Substitutions in a minibinder against the TrpR-like protein YerC/YecD

The surface that the binder covered on YerC/YecD, a TrpR-like protein from the Parcubacteria group, was mostly helical, with aliphatic and aromatic side chains bordered by arginines. All structures and binding effects described here came from a model, and none was measured in an experiment.

Target sequence, possibly a single domain: MAKFHPHNKLSNADKEEYFIQLCFVLSKTRNIIEAANILKDLLTAQEVEMVGKRLQIADMLMEGFSYNVIKKTLKTSDSTIARVHEWLKLAGNGFRLAKEKLEDYNRKEKQTMISKGSSWSSMKRKYPMYFWPQIILEEIVANSSKKQRMRIKQVLSRMKQKTEFSERVKLLLK

Starting binder, 64 residues: NELDMDEKEILLLLKALNIADNYVKHDFTDKERKEALKELREMKKKTKNKFVYSIIEFFIDNID

Structure prediction before any mutation:
């Protein structure tokens, strides 16, 4: 009613056709450069930021990060996070698919940094805070000698607390 | 080599990593956050290893 302009509103058939055409164009991008060029022309800078934040909020929520960490990392609000969180409860299949693609991207970034032998100082600037404990753990294990790995195993065996963290360390050492 | 840690340094490192892991995965109360910082600062004083020291310092900066 007062919010709509009927003569400017697309038909449902046109909305569906234009959405299908958009999906087709995006599905045919061959690489990140083509995707970036198309998205840069379709979206304003503000829209790109908003969509990118929504994706990152969903990814961090699915990884189990707290609202406090998400707010600080992404410079967003509790209400914005809550809206994405509610969508994940109701539906969220698109976000779960996107997370699978992000895991491929994150794996390539981690592998590049580790294989180059990046120093600890250099890694502080390149990895988001929410990956830091795992990245540091993987770097320590990857660069540990056989003697050093044995010492880590000995220290773990004397720690009586079996936490999810200590189990991850044991898996990396096998 | 800075990654050649004795068992004392390994224990400090594993404790610091566990605190940081819990912090990024759970909503800490202000009391829990202050207790974690106190523990990390005590461990920073105990370590003689530059790598362990810099990791603990990095976590303090990100939690504080």
């Amino acid at each position: 009613m007062a919010k709509f302009h009927p003569h400017n509103k697309l038909s449902n058939a046109d909305k569906e056709e234009y959405f299908i055409q958009l999906c087709f164009v995006l599905s045919k991008t061959r690489n990140i450069i083509e995707a970036a060029n198309i998205l840069k022309d379709l979206l304003t800078a503000q829209e790109v930021e908003m969509v990118g934040k929504r994706l990152q909020i969903a990814d961090m929520l699915m990884e189990g990060f707290s609202y406090n960490v998400i707010k600080k990392t992404l410079k967003t609000s509790d209400s914005t996070i809550a809206r994405v969180h509610e969508w994940l409860k109701l539906a969220g299949n698109g976000f779960r698919l996107a997370k699978e693609k992000l895991e491929d991207y994150n794996r390539k970034e981690k592998q590049t940094m580790i294989s180059k032998g990046s120093s600890w100082s250099s890694m502080k600037r390149k990895y988001p805070m929410y990956f830091w404990p795992q990245i540091i753990l993987e770097e320590i294990v990857a660069n540990s000698s056989k003697k050093q790995r044995m010492r880590i195993k000995q220290v773990l065996s004397r720690m009586k607390q079996k936490t999810e963290f200590s189990e991850r360390v044991k898996l990396l050492l096998k | 080599n800075e990654l050649d840690m004795d068992e004392k340094e390994i224990l400090l490192l594993l404790k610091a990593l566990n605190i940081a892991d819990n912090y990024v995965k759970h909503d800490f109360t202000d009391k829990e956050r202050k207790e974690a910082l106190k523990e990390l600062r005590e461990m920073k004083k105990k370590t003689k290893n530059k790598f362990v020291y810099s990791i603990i310092e990095f976590f303090i900066d990100n939690i504080d």

The binder's first helix laid I10, L11, L13, L14 and L17 against target residues including I136, I140, V155 and F165. Its third helix met the target's W120, M129 and W132, while binder residues D4, E7 and D21 formed salt bridges with R151, R158 and R168, respectively. Each mutant was made from the running best and compared with it.

L14->F was predicted to impair binding. In the binder's first helix, leucine had nestled among the target's L156, M159 and V169. Phenylalanine kept L156 and V169 but exchanged M159 for I152, and binder L11 also lost M159. The rigid ring probably fitted this aliphatic patch less well.

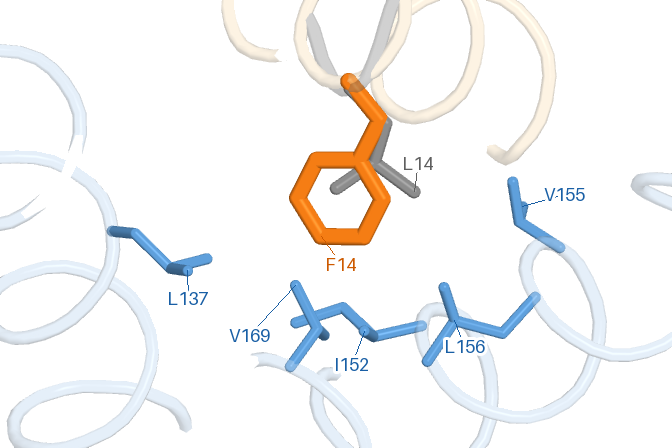
L14->F near the target's I152, L156 and V169, with the old side chain in gray, the new one in orange and target residues in blue. Dashes in these pictures mark polar contacts in a single prediction; the description keeps to bonds found in a majority of the models.

With S54->D, predicted binding was essentially unchanged. This serine in the third helix had no steady partner, and aspartate only grazed the target's W120, so the added charge apparently found little to do.

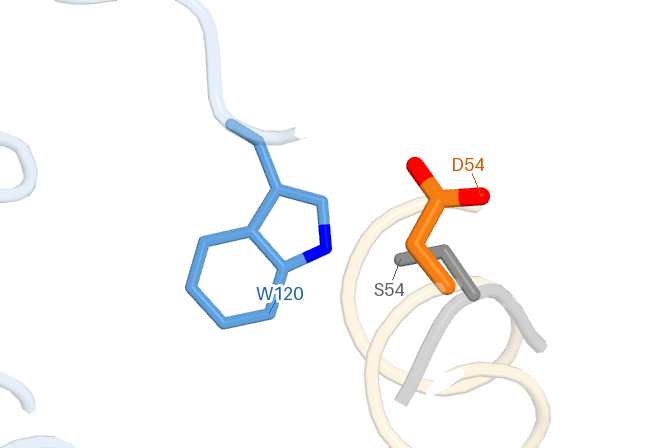
S54->D beside the target's W120.

D4->S left predicted affinity about level. The binder's N-terminal loop gave up a salt bridge to the target's R151 for a faint contact with Q148, suggesting that this ion pair contributed little.

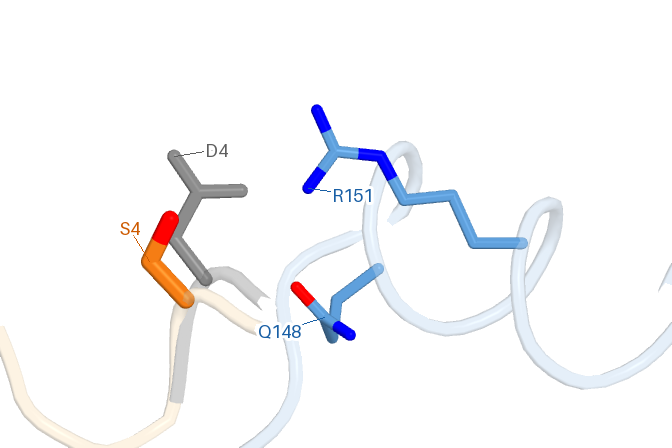
D4->S with the target's Q148 and R151.

N18->D made no appreciable difference to predicted binding. Both side chains lay against the target's F165 from the first helix, and aspartate added a hydrogen bond to T163. The cost of drawing a carboxylate out of water may have offset that bond.

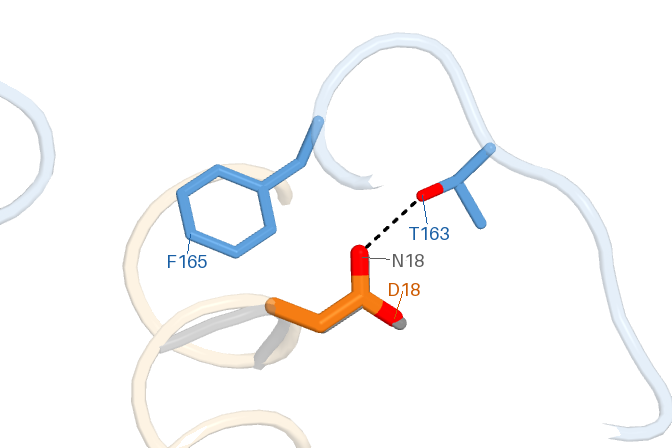
N18->D with the target's T163 and F165.

Predicted affinity held steady with D6->E. The loop aspartate had merely brushed the target's R151, and the longer glutamate made no lasting contact, as might be expected at the fringe of an interface.

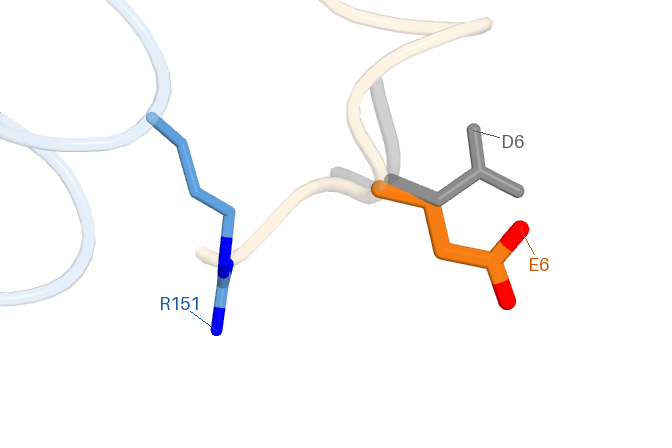
D6->E near the target's R151.

F58->I was neutral for predicted binding. In the third helix, isoleucine retained the ring's contacts with the target's W120 and W132 and added K124. Elsewhere, binder K25, D27 and N62 reached F65, N68 and W132, respectively. The site seemed not to require an aromatic residue, although the extra contacts brought no net gain.

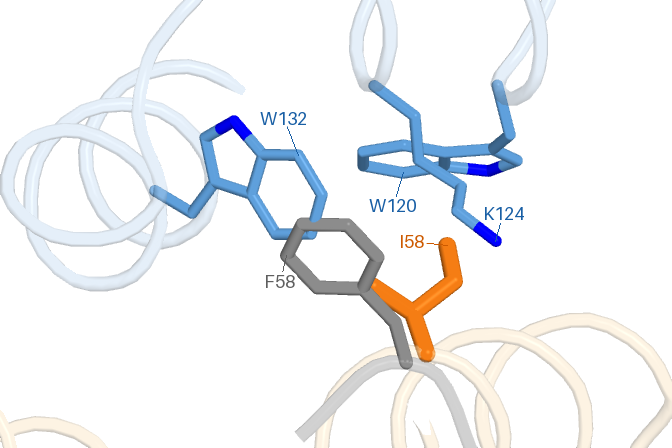
F58->I with the target's W120, K124 and W132.

I10->E also left predicted binding much as it was. Isoleucine had rested on the target's R151, I152 and V155, whereas glutamate formed a salt bridge with R151. Binder D4 lost its own bridge to that arginine, and M5 lost its backbone hydrogen bonds. The new ion pair and some added packing nearby may have balanced these losses.

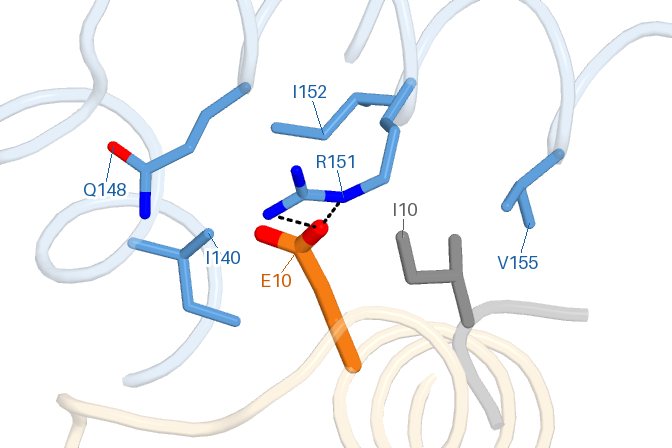
I10->E with the target's R151, I152 and V155.

L3->Y was predicted to improve binding. Leucine in the N-terminal loop had touched only the target's N143. Tyrosine extended to I140 as well, and its backbone made a hydrogen bond to Q148. The broader side chain plausibly anchored the loop, outweighing a contact lost between binder L14 and target L156. This mutant became the running best.

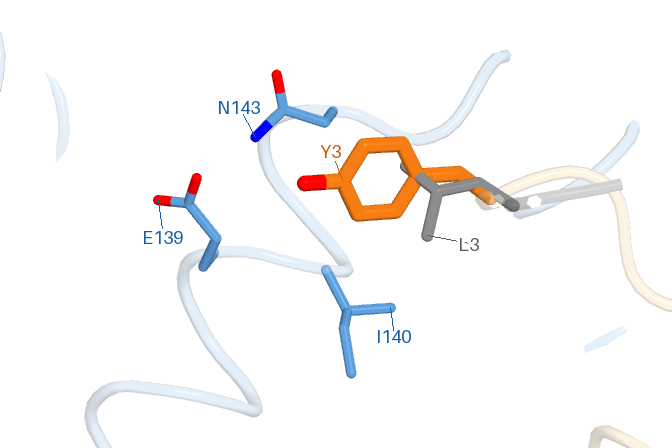
L3->Y with the target's E139, I140 and N143.

The modelled interface deteriorated with M5->E. Methionine had used its backbone to hydrogen-bond to the target's Q148 and R151, but glutamate held no steady contact. Binder Y3 also left N143 and Q148 and met R158 instead. Since glutamate has the same backbone groups, the loss probably reflected a rearranged loop.

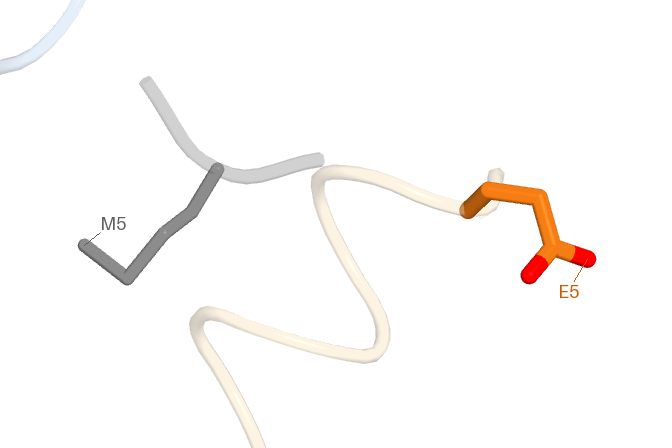
M5->E, with no target residue near enough to be drawn.

F58->Y produced no clear change in predicted affinity. In the running best, phenylalanine lay against the target's W132, and tyrosine kept this contact and added K124. Its hydroxyl gained no hydrogen bond, which may be why the two rings behaved alike.

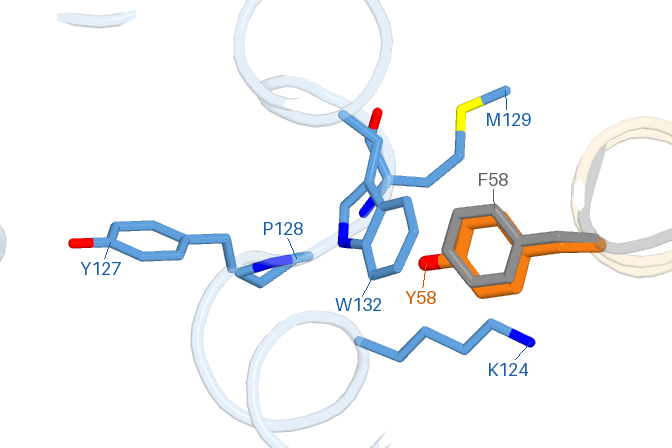
F58->Y near the target's K124, M129 and W132.

With L17->W, predicted affinity fell sharply. Leucine had sat midway along the first helix against the target's P133, I136 and F165. Tryptophan hydrogen-bonded to the P133 backbone and reached L137 and R168, but left I136, and the binder shifted on the target. Its Y3 lost the bond to Q148, and its D4 the bridge to R151. The indole was probably too bulky to fit without displacing the binder.

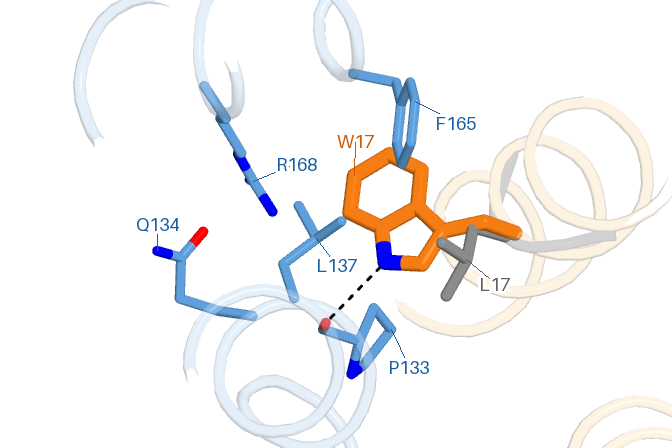
L17->W with the target's P133, L137, F165 and R168.

Predicted binding was stronger with F58->L. Where phenylalanine had met only the target's W132, leucine also engaged W120 and K124. Binder Y23 and K25 gained contacts with M129 and F65, and D27 a hydrogen bond to N68. Leucine's shape may have let this end of the binder settle better, though isoleucine had made similar contacts without benefit in the starting design, so contacts alone did not explain the gain. The mutant, carrying Y3 and L58, became the running best.

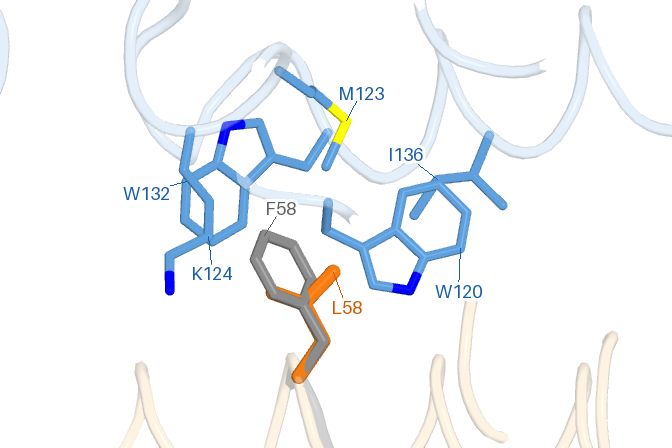
F58->L with the target's W120, K124 and W132.

N62->H was predicted to impair binding severely. Asparagine, one helical turn beyond L58, had touched the target's M129 and W132, and histidine kept only M129. The contacts just gained by binder Y23, K25 and D27 disappeared, suggesting that the larger ring disturbed the seating of this region.

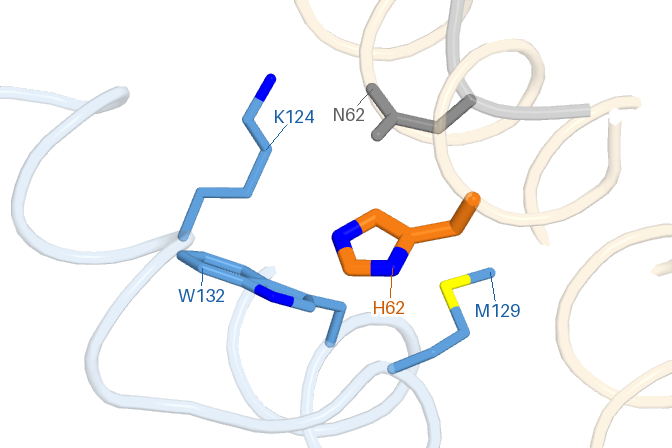
N62->H with the target's K124, M129 and W132.

K25->R made predicted binding much weaker. At the end of the first helix, lysine had leaned on the target's F65. Arginine moved to G64 and hydrogen-bonded to the E63 backbone, while binder L14, S54 and I63 lost their contacts with V169, W120 and M129. Both side chains lay near the target's positive R168, so the penalty more likely arose from shape and placement than from net charge.

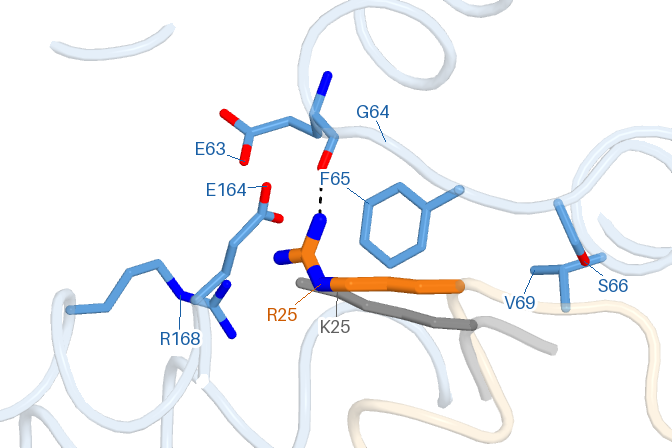
K25->R with the target's E63, G64, F65 and R168.

When S54->D was made in this running best, predicted affinity fell steeply. Serine now formed a hydrogen bond with the target's W120, which aspartate scarcely touched. Binder D27 gained hydrogen bonds, but L14, D21 and Y23 lost packing contacts. The substitution had probably been harmless earlier because serine then had no bond to lose.

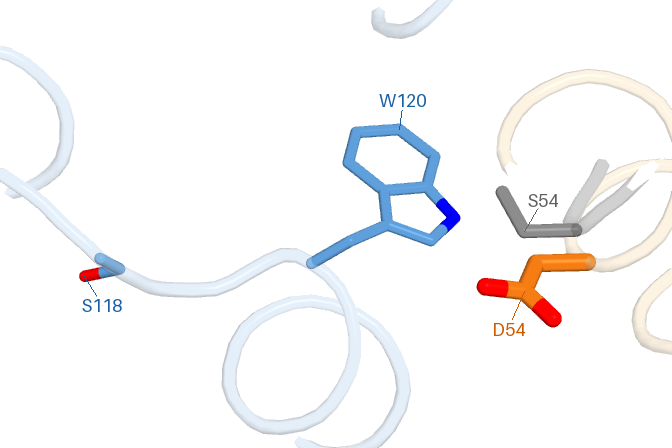
S54->D with the target's S118 and W120.

The modelled interface deteriorated markedly with D21->E. In the first helix, glutamate preserved the salt bridge to the target's R168 and the contact with F165, but lost P133. Binder L14, K25 and S54 also parted from V169, F65 and W120. The extra methylene may have preserved the ion pair at the expense of the surrounding fit.

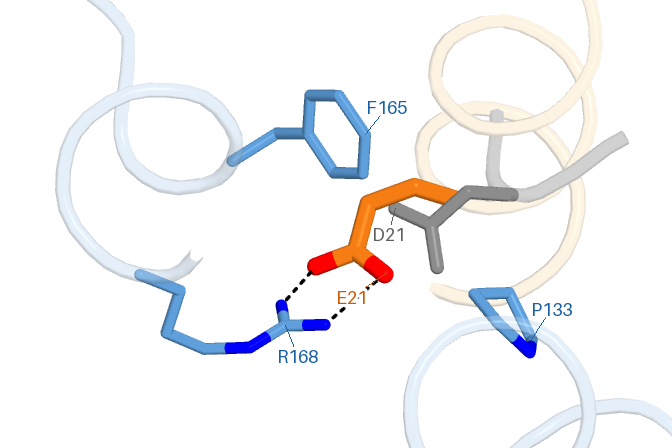
D21->E with the target's P133, F165 and R168.

The best design overall was therefore L3->Y + F58->L. Its predicted binding was far stronger than that of the starting binder, and its interface was modelled with confidence.

Final binder: NEYDMDEKEILLLLKALNIADNYVKHDFTDKERKEALKELREMKKKTKNKFVYSIIELFIDNID

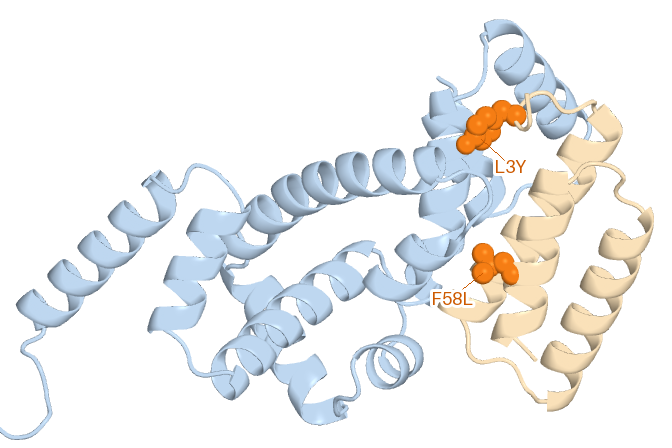
The final complex, with the target in pale blue, the binder in pale orange and the substituted side chains Y3 and L58 as orange spheres.

For this target, the predictions favored a nonpolar binder face with side chains of moderate size. Leucine suited binder position 14, against the target's L156 and V169, and position 17, against I136 and F165. The aromatic residues tried at these positions were ones to avoid. Leucine was also preferred at 58, among W120, K124 and W132. A ring helped at position 3, where tyrosine covered I140 and N143, and methionine was favored over glutamate at 5, where the loop backbone met Q148 and R151.

Around this face, the predictions favored precisely sized polar residues in the binder: aspartate at 21 for the target's R168, lysine at 25 against F65, serine at 54 for W120, and asparagine at 62 beside M129 and W132. Larger replacements at these sites were costly in the best design, even when they preserved charge. Binder positions 4, 6, 10 and 18 tolerated the substitutions tried in the starting design, but a new salt bridge or hydrogen bond did not by itself raise predicted affinity.